Biochemist: The target is a STAS/SEC14 domain-containing protein from Hymenobacter, possibly just one domain of it: MVSPVAVTDYLLLQHRADLGLVAARWTRPVNSSELRAGYQEMLRYAAGCDACRRWLIDARRRVQVDSRDVHWLTDVFYPTLRQHLHDHTYLAFLIGPHQIDHVRDESLPPLPHTHGDYCSVHQFTDEGEAVRWLVAQR

The starting design is an 85-residue minibinder: MRPRISKEELREYLRILAAGFRRDRKYAVHAEDAERLARRFEAGEFTERDRSNARFLWWMFRKRGGRGSEAARRAEEIYRAYLAR

Predicted structure:
């Protein structure tokens, strides 16, 4: 059994080995430096958890992200997953109901989507659904 | 109800995006994704998830300097008509 690890005052990490997933919970809004550092710490943590490739990312309290950080995620961070985990990583973003319907906002990437053979990104408003989706992935 | 997209139009769209992505090795994986989606469509395997991914590829393409060519304008026309809703 593993208790949550408070990496910083804005990000909590927990390995749920019983479910084969890492839970990363943003606890407050963050600036670009904190956001990028937080994602790098998620990767370091998952790599140390037997290269765990099922990630629950609770972004309900993070709220807004700069568009440049969104592009950093897609252009820089997600390709890094390929290099370090060597298998397909599944990211389930948990977002608030008021954040859901961003399909018409062309400043944000459509969800769900996949990057080659190394990364799938989905969104959910219900944690149980997110966990069930993650657990169903091979 | 979404308008239907012909095999020719979707193939043209994905081919344009793939060619644009291949001009920069950083984006080669997205060229491969476009080619994979085209093969899935030809095989009758194209799902709503694949459609979402085709929309994502346009989002990637337009922000990375793919605009301005006649081919890019054609891809945008197809996107607006059939994929954007």
């Amino acid at each position: 059994m593993v208790s949550p690890v408070a990496v910083t005052d804005y990000l909590l990490l927990q390995h749920r080995a019983d479910l084969g997933l890492v839970a990363a919970r943003w606890t407050r809004p963050v600036n670009s430096s904190e956001l990028r550092a937080g994602y790098q710490e998620m990767l370091r943590y998952a790599a140390g958890c037997d290269a765990c490739r099922r990630w629950l990312i609770d972004a309900r309290r993070r709220v807004q992200v700069d568009s440049r950080d969104v592009h950093w995620l897609t252009d820089v961070f997600y390709p890094t997953l390929r290099q370090h985990l060597h298998d397909h990583t599944y990211l389930a973003f948990l977002i608030g109901p008021h954040q859901i319907d961003h399909v018409r906002d062309e400043s944000l990437p459509p969800l769900p989507h996949t990057h080659g053979d190394y990364c799938s990104v989905h969104q959910f408003t219900d944690e149980g659904e997110a966990v069930r989706w993650l657990v169903a992935q091979r | 109800m979404r308008p239907r997209i012909s095999k020719e139009e979707l193939r043209e769209y994905l081919r344009i995006l793939a060619a644009g992505f291949r001009r920069d090795r950083k984006y080669a994986v997205h060229a491969e994704d476009a080619e994979r989606l085209a093969r899935r469509f030809e095989a009758g395997e194209f799902t709503e998830r694949d459609r979402s991914n085709a929309r994502f590829l346009w989002w990637m393409f337009r922000k990375r300097g793919g605009r301005g060519s006649e081919a890019a304008r054609r891809a945008e026309e197809i996107y607006r008509a059939y994929l954007a809703r």

How does it sit?

Structural biologist: Its third helix lies along the target's E106 to H115 stretch and reaches the helical residues H71, T74 and D75. Its second helix meets target H115, G116 and Y118. All structures and binding effects here are computed, not measured.

Biochemist: Binder F56 rests against target P109, P110, H113 and H115, and binder K63 against H71. Would F56L + K63R be an upgrade?

Structural biologist: No, a large predicted downgrade, with no reliable pose. Leucine may cover the prolines and histidines less well than an aromatic ring, though K63R could contribute.

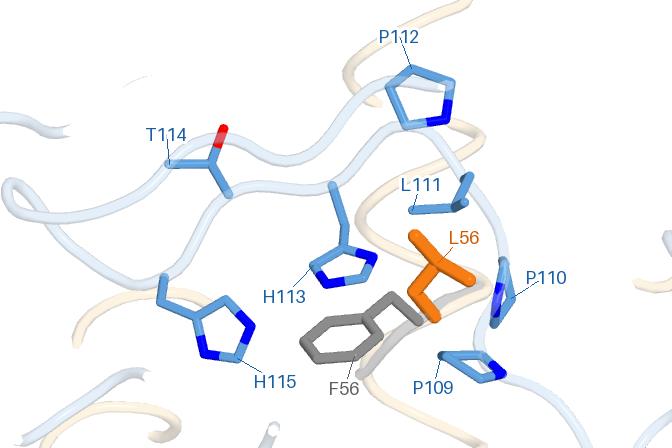
F56L overlaid on the earlier pose beside target P109 to H115, with the old side chain gray, the new orange and target residues blue. Dashes in these pictures mark polar contacts in a single prediction; some don't hold up in repeat predictions, and the text doesn't count them.

Biochemist: Binder K26 grazes target D75, while R64 forms a salt bridge with it and hydrogen-bonds to H71 and T74. Does K26T + R64E enhance binding?

Structural biologist: No, predicted binding falls sharply, and the binder's placement becomes uncertain. Glutamate probably repels D75 where arginine attracts it.

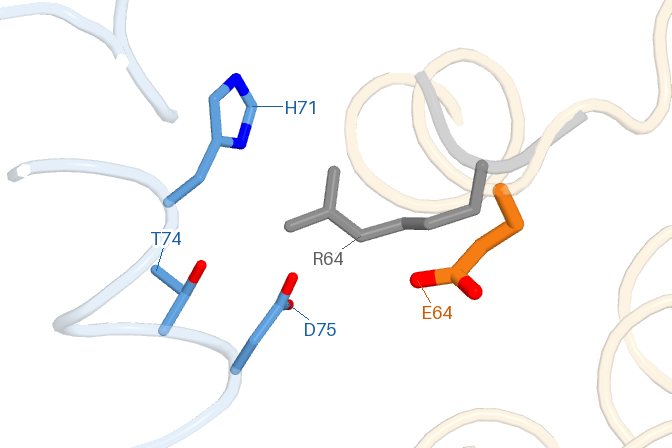
R64E overlaid on the earlier pose, with target H71, T74 and D75.

Biochemist: Binder H30 touches target H115; binder N53 touches H113 and hydrogen-bonds to the T114 backbone. What would you anticipate from H30T + N53S?

Structural biologist: A steep predicted decline. No dependable complex emerges, perhaps because the shorter side chains cannot reach that target strand.

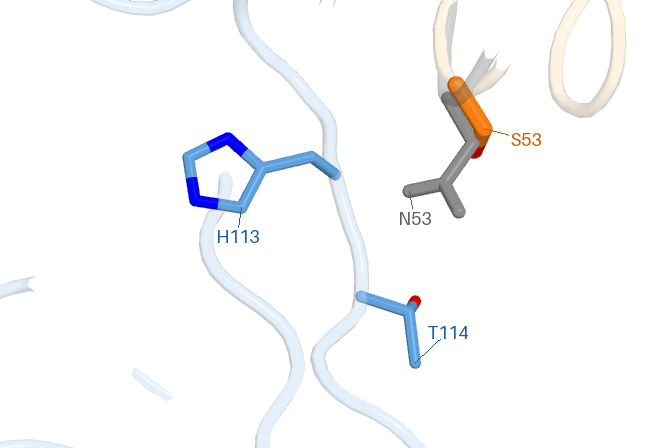
N53S overlaid on the earlier pose, with target H113 and T114.

Biochemist: Binder R55 leans on target P110, and binder M60 brushes T74 and D75. Suppose someone swaps in R55K + M60L. An upgrade?

Structural biologist: No, a predicted downgrade. K55 keeps the P110 contact and L60 settles against T74, but binder W59 loses T74. The branched leucine may nudge the tryptophan aside.

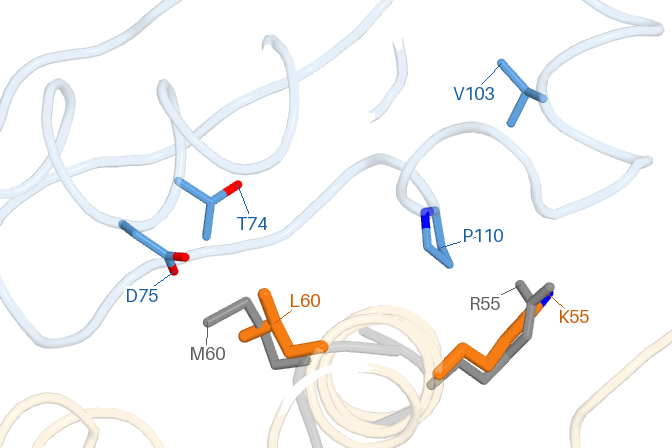
M60L and R55K, with target T74, D75, V103 and P110.

Biochemist: Binder D33 hydrogen-bonds to the target's G116 backbone, and binder K26 skims D75. Does K26M + D33E enhance binding?

Structural biologist: No, it greatly reduces modelled binding, leaving no trustworthy pose. Pushing a negative charge toward backbone carbonyls could be unfavorable, as could losing the lysine near D75.

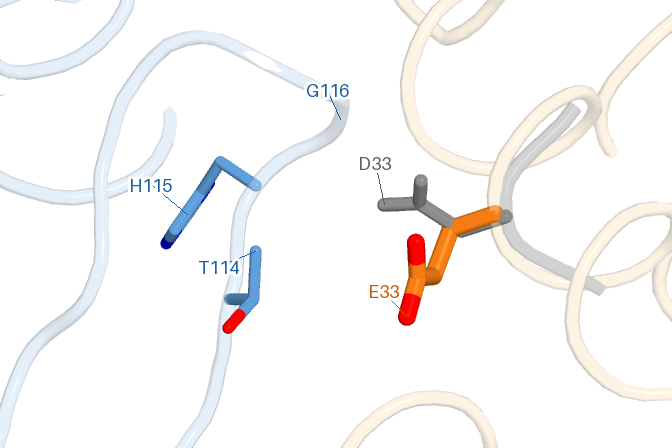
D33E overlaid on the earlier pose, with target T114, H115 and G116.

Biochemist: In the binder's second helix, V29 contacts target Y118 and H30 contacts target H115. What would you expect from V29I + H30A?

Structural biologist: A large predicted decline, without a convincing pose. Alanine removes the ring that meets H115, a plausible cause, although the bulkier isoleucine may matter too.

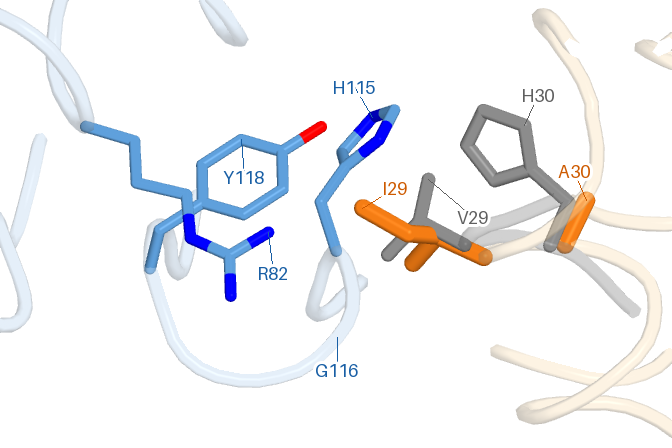
V29I and H30A, with target R82, H115, G116 and Y118.

Biochemist: Binder W59 nestles among target V70, H71, T74 and L108 to P110, hydrogen-bonding to the E106 and L108 backbone. Binder R80 pairs with E106. Would W59D + R80Y be an upgrade?

Structural biologist: No, a major computed downgrade, with no settled placement. A small acid probably cannot fill the tryptophan's niche, and tyrosine cannot keep the salt bridge.

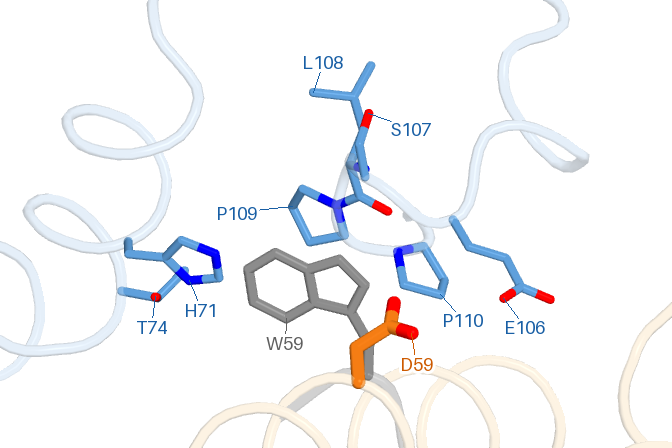
W59D overlaid on the earlier pose, with target H71, T74 and E106 to P110.

Biochemist: R49G + W59E changes that same tryptophan and binder R49, which lightly touches target P112 and H122. Does it enhance binding?

Structural biologist: No, expected binding drops steeply, and the pose is unresolved. Glutamate lacks the indole's broad surface and hydrogen-bond donor, while glycine may loosen the helix.

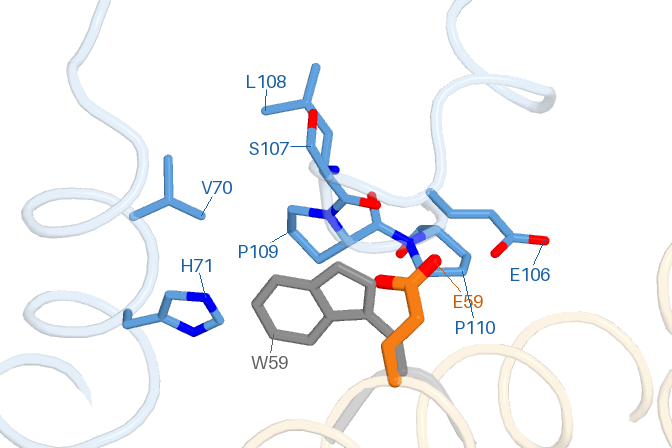
W59E overlaid on the earlier pose, with target V70, H71 and E106 to P110.

Biochemist: Binder Y27 grazes target D75, and binder D33 has its backbone bond to G116. What would you anticipate from Y27N + D33Q?

Structural biologist: A predicted improvement, so this replaces the start as the best design so far. N27 makes no lasting contact, but Q33 bonds to the backbone of both T114 and G116. Binder V29 gains contact with G116, M60 with T74, and H30 a hydrogen bond to H115. Binder R62 loses its bond to the E106 backbone, and R64 its bond to H71. A neutral amide, able to donate and accept hydrogen bonds, probably suits this backbone better than an acid, though Y27N may share the credit.

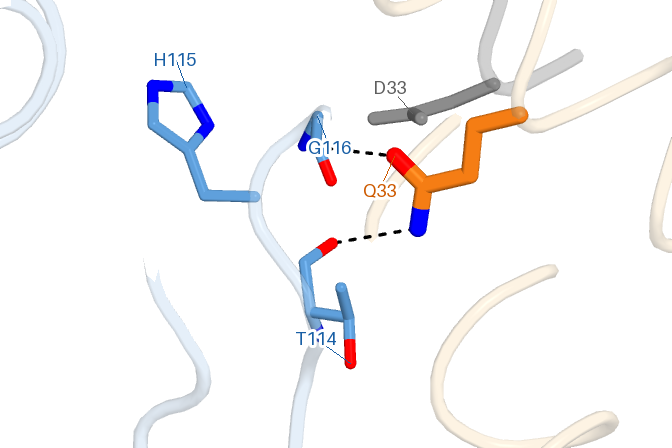
D33Q, with target T114, H115 and G116.

Biochemist: In that design, binder H30 touches and hydrogen-bonds to target H115, while F56 still covers the prolines and histidines. Would H30S + F56V be an upgrade?

Structural biologist: No, a severe predicted downgrade, with no credible pose. Removing both rings probably strips away the packing around H115.

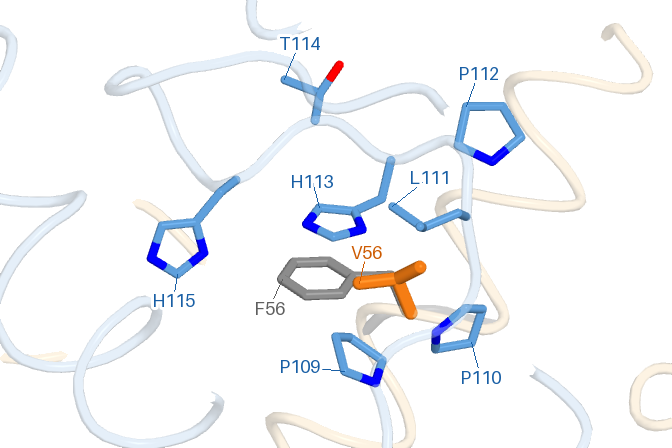
F56V overlaid on the earlier pose, with target P109 to H115.

Biochemist: F56L + R62P alters the same phenylalanine and binder R62, which forms a salt bridge with target E106. Does it enhance binding?

Structural biologist: No, computed binding is much poorer, and no clear placement emerges. Besides the lost ring and charge, proline probably distorts the third helix.

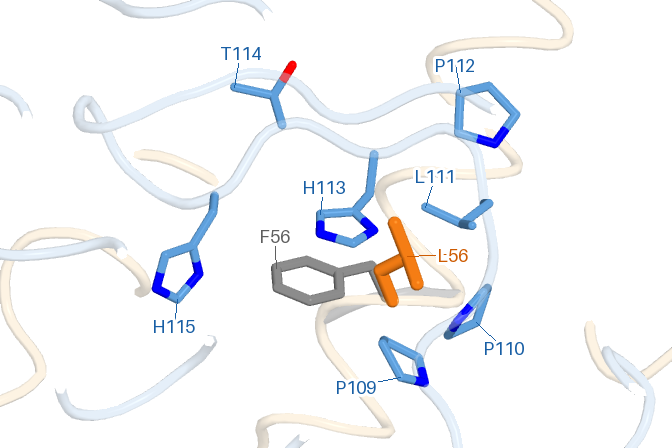
F56L overlaid on the earlier pose, with target P109 to H115.

Biochemist: Binder S52 touches target P112 and bonds to its backbone; W59, in its niche, now bonds to the backbone from E106 to L108. What would S52F + W59Q bring?

Structural biologist: A large predicted decline, with the pose in doubt. Phenylalanine may crowd P112, and glutamine probably cannot reproduce the tryptophan's packing.

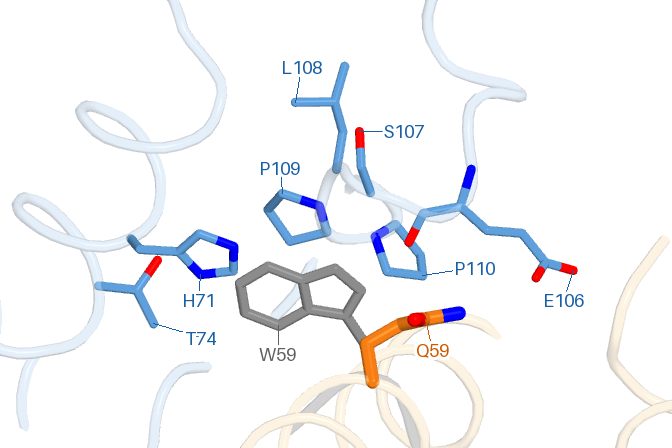
W59Q overlaid on the earlier pose, with target H71, T74 and E106 to P110.

Biochemist: Binder D24, in a loop, has no persistent target contact, and R49 now rests on target P112. Suppose someone swaps in D24N + R49E. An upgrade?

Structural biologist: Yes, a predicted upgrade, and both mutations join the best design so far. N24 still has no stable partner, while E49 hydrogen-bonds to target H122. A carboxylate may suit that histidine better than arginine does, although this step doesn't separate the mutations.

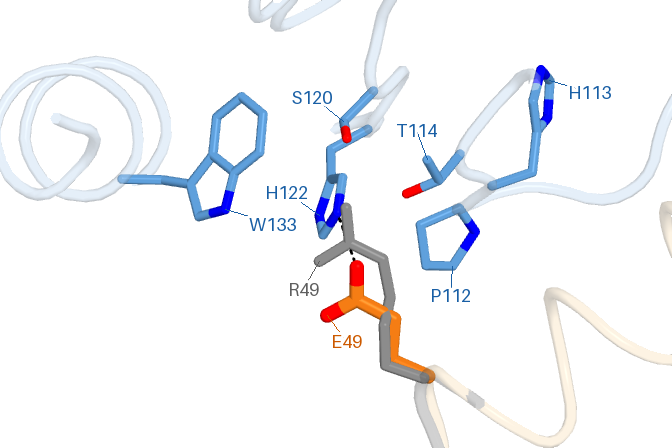
R49E, with target residues including P112, S120 and H122.

Biochemist: Binder R55 lies against target P110, and Y79, in the binder's fourth helix, just reaches E106. Does R55V + Y79E enhance binding?

Structural biologist: No, it sharply reduces predicted binding, leaving no reliable complex. Valine may be too short to cover P110, and the new glutamate may repel E106.

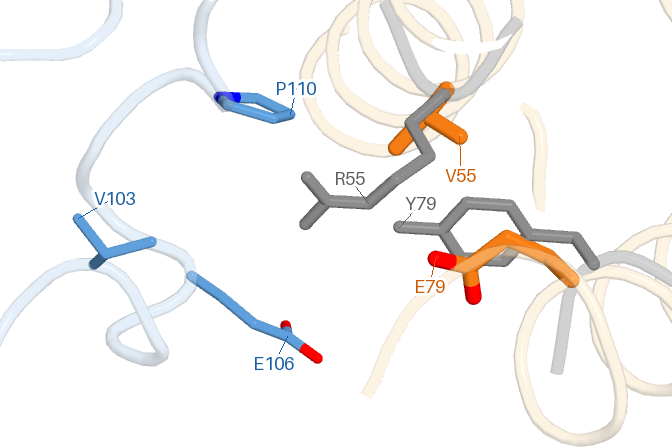
R55V and Y79E, with target V103, E106 and P110.

Biochemist: Binder R2, in a loop, has no regular target contact, whereas Q33 bridges the target backbone at T114 and G116. What would you expect from R2V + Q33M?

Structural biologist: A steep modelled decline. V2 remains unengaged, M33 touches T114 without either backbone bond, and binder H30 loses H115 altogether. The amide's bonds may be what holds the second helix in place.

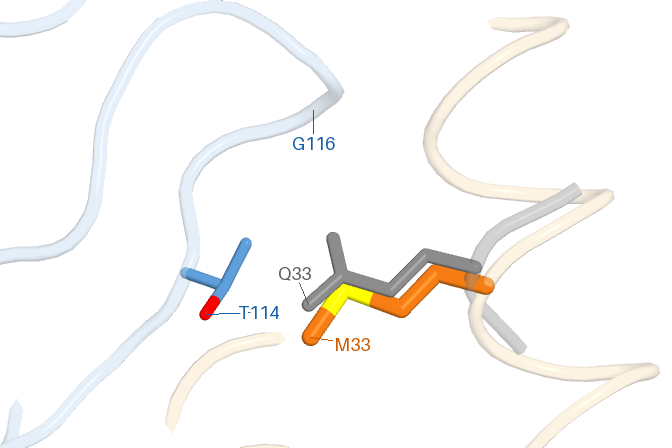
Q33M, with target T114 and G116.

Biochemist: Binder N53 contacts target H113 and T114, bonding to the latter's backbone, and binder M60 now meets T74 and H115. Would N53E + M60N be an upgrade?

Structural biologist: No, a large predicted downgrade. E53 keeps those contacts and adds a hydrogen bond to T114, but N60 disengages, binder V29 loses Y118 and H30 loses H115. The extra bond apparently cannot offset the lost packing.

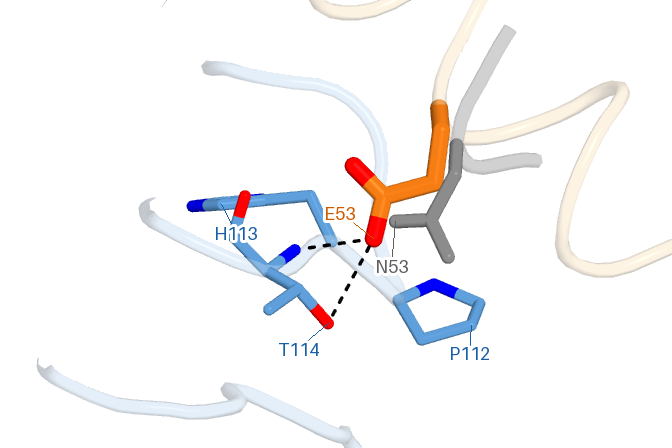
N53E, with target P112, H113 and T114.

Biochemist: Neither E9, in the binder's first helix, nor F46, in a binder loop, consistently touches the target. Does E9L + F46L enhance binding?

Structural biologist: Yes, it enhances predicted binding, and both mutations are kept. Neither leucine engages the target, so the contacts don't explain the gain.

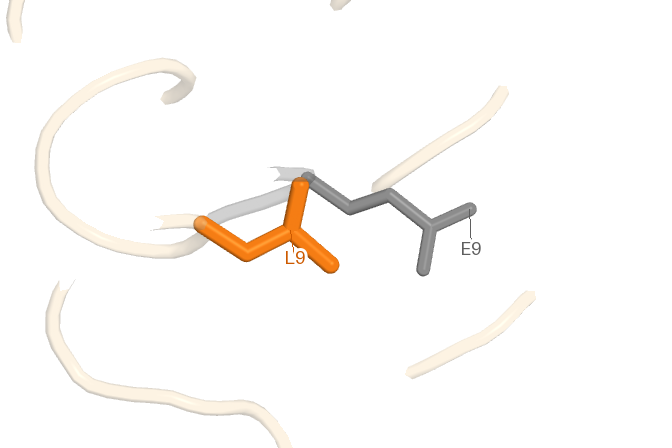
E9L, with no target residue close enough to be drawn.

Biochemist: Which design is best overall?

Structural biologist: The one carrying E9L + D24N + Y27N + D33Q + F46L + R49E, predicted to bind far better than the start, with a confidently modelled interface: MRPRISKELLREYLRILAAGFRRNRKNAVHAEQAERLARRFEAGELTEEDRSNARFLWWMFRKRGGRGSEAARRAEEIYRAYLAR

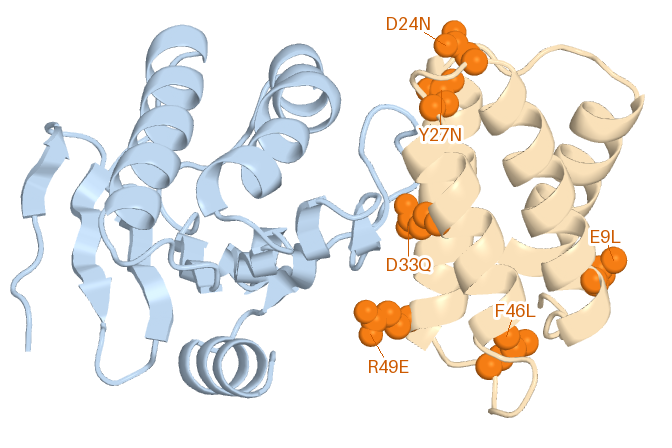
The final complex, with the target pale blue, the binder pale orange and side chains that differ from the start as orange spheres.

Biochemist: What does this target want from a binder?

Structural biologist: The predictions favor an aromatic center: binder W59 between the target's H71 helix and L108 to P110 loop, and F56 across P109, P110, H113 and H115. Around it, they favor neutral polar side chains that bond to target backbone, namely binder Q33, S52 and N53. Binder V29, H30, R55 and M60 supply packing against Y118, H115, P110 and T74, respectively.

At the edges, the favored design sets binder K63 and R64 against target D75, R62 and R80 against target E106, and E49 as a hydrogen-bond partner for target H122.

The predictions argue against shrinking the interface rings, placing acids near target D75 or E106, replacing the amide at binder position 33 with an acidic or nonpolar group, and putting proline or glycine in the third helix. Every step pairs mutations, so each position's individual role remains an inference.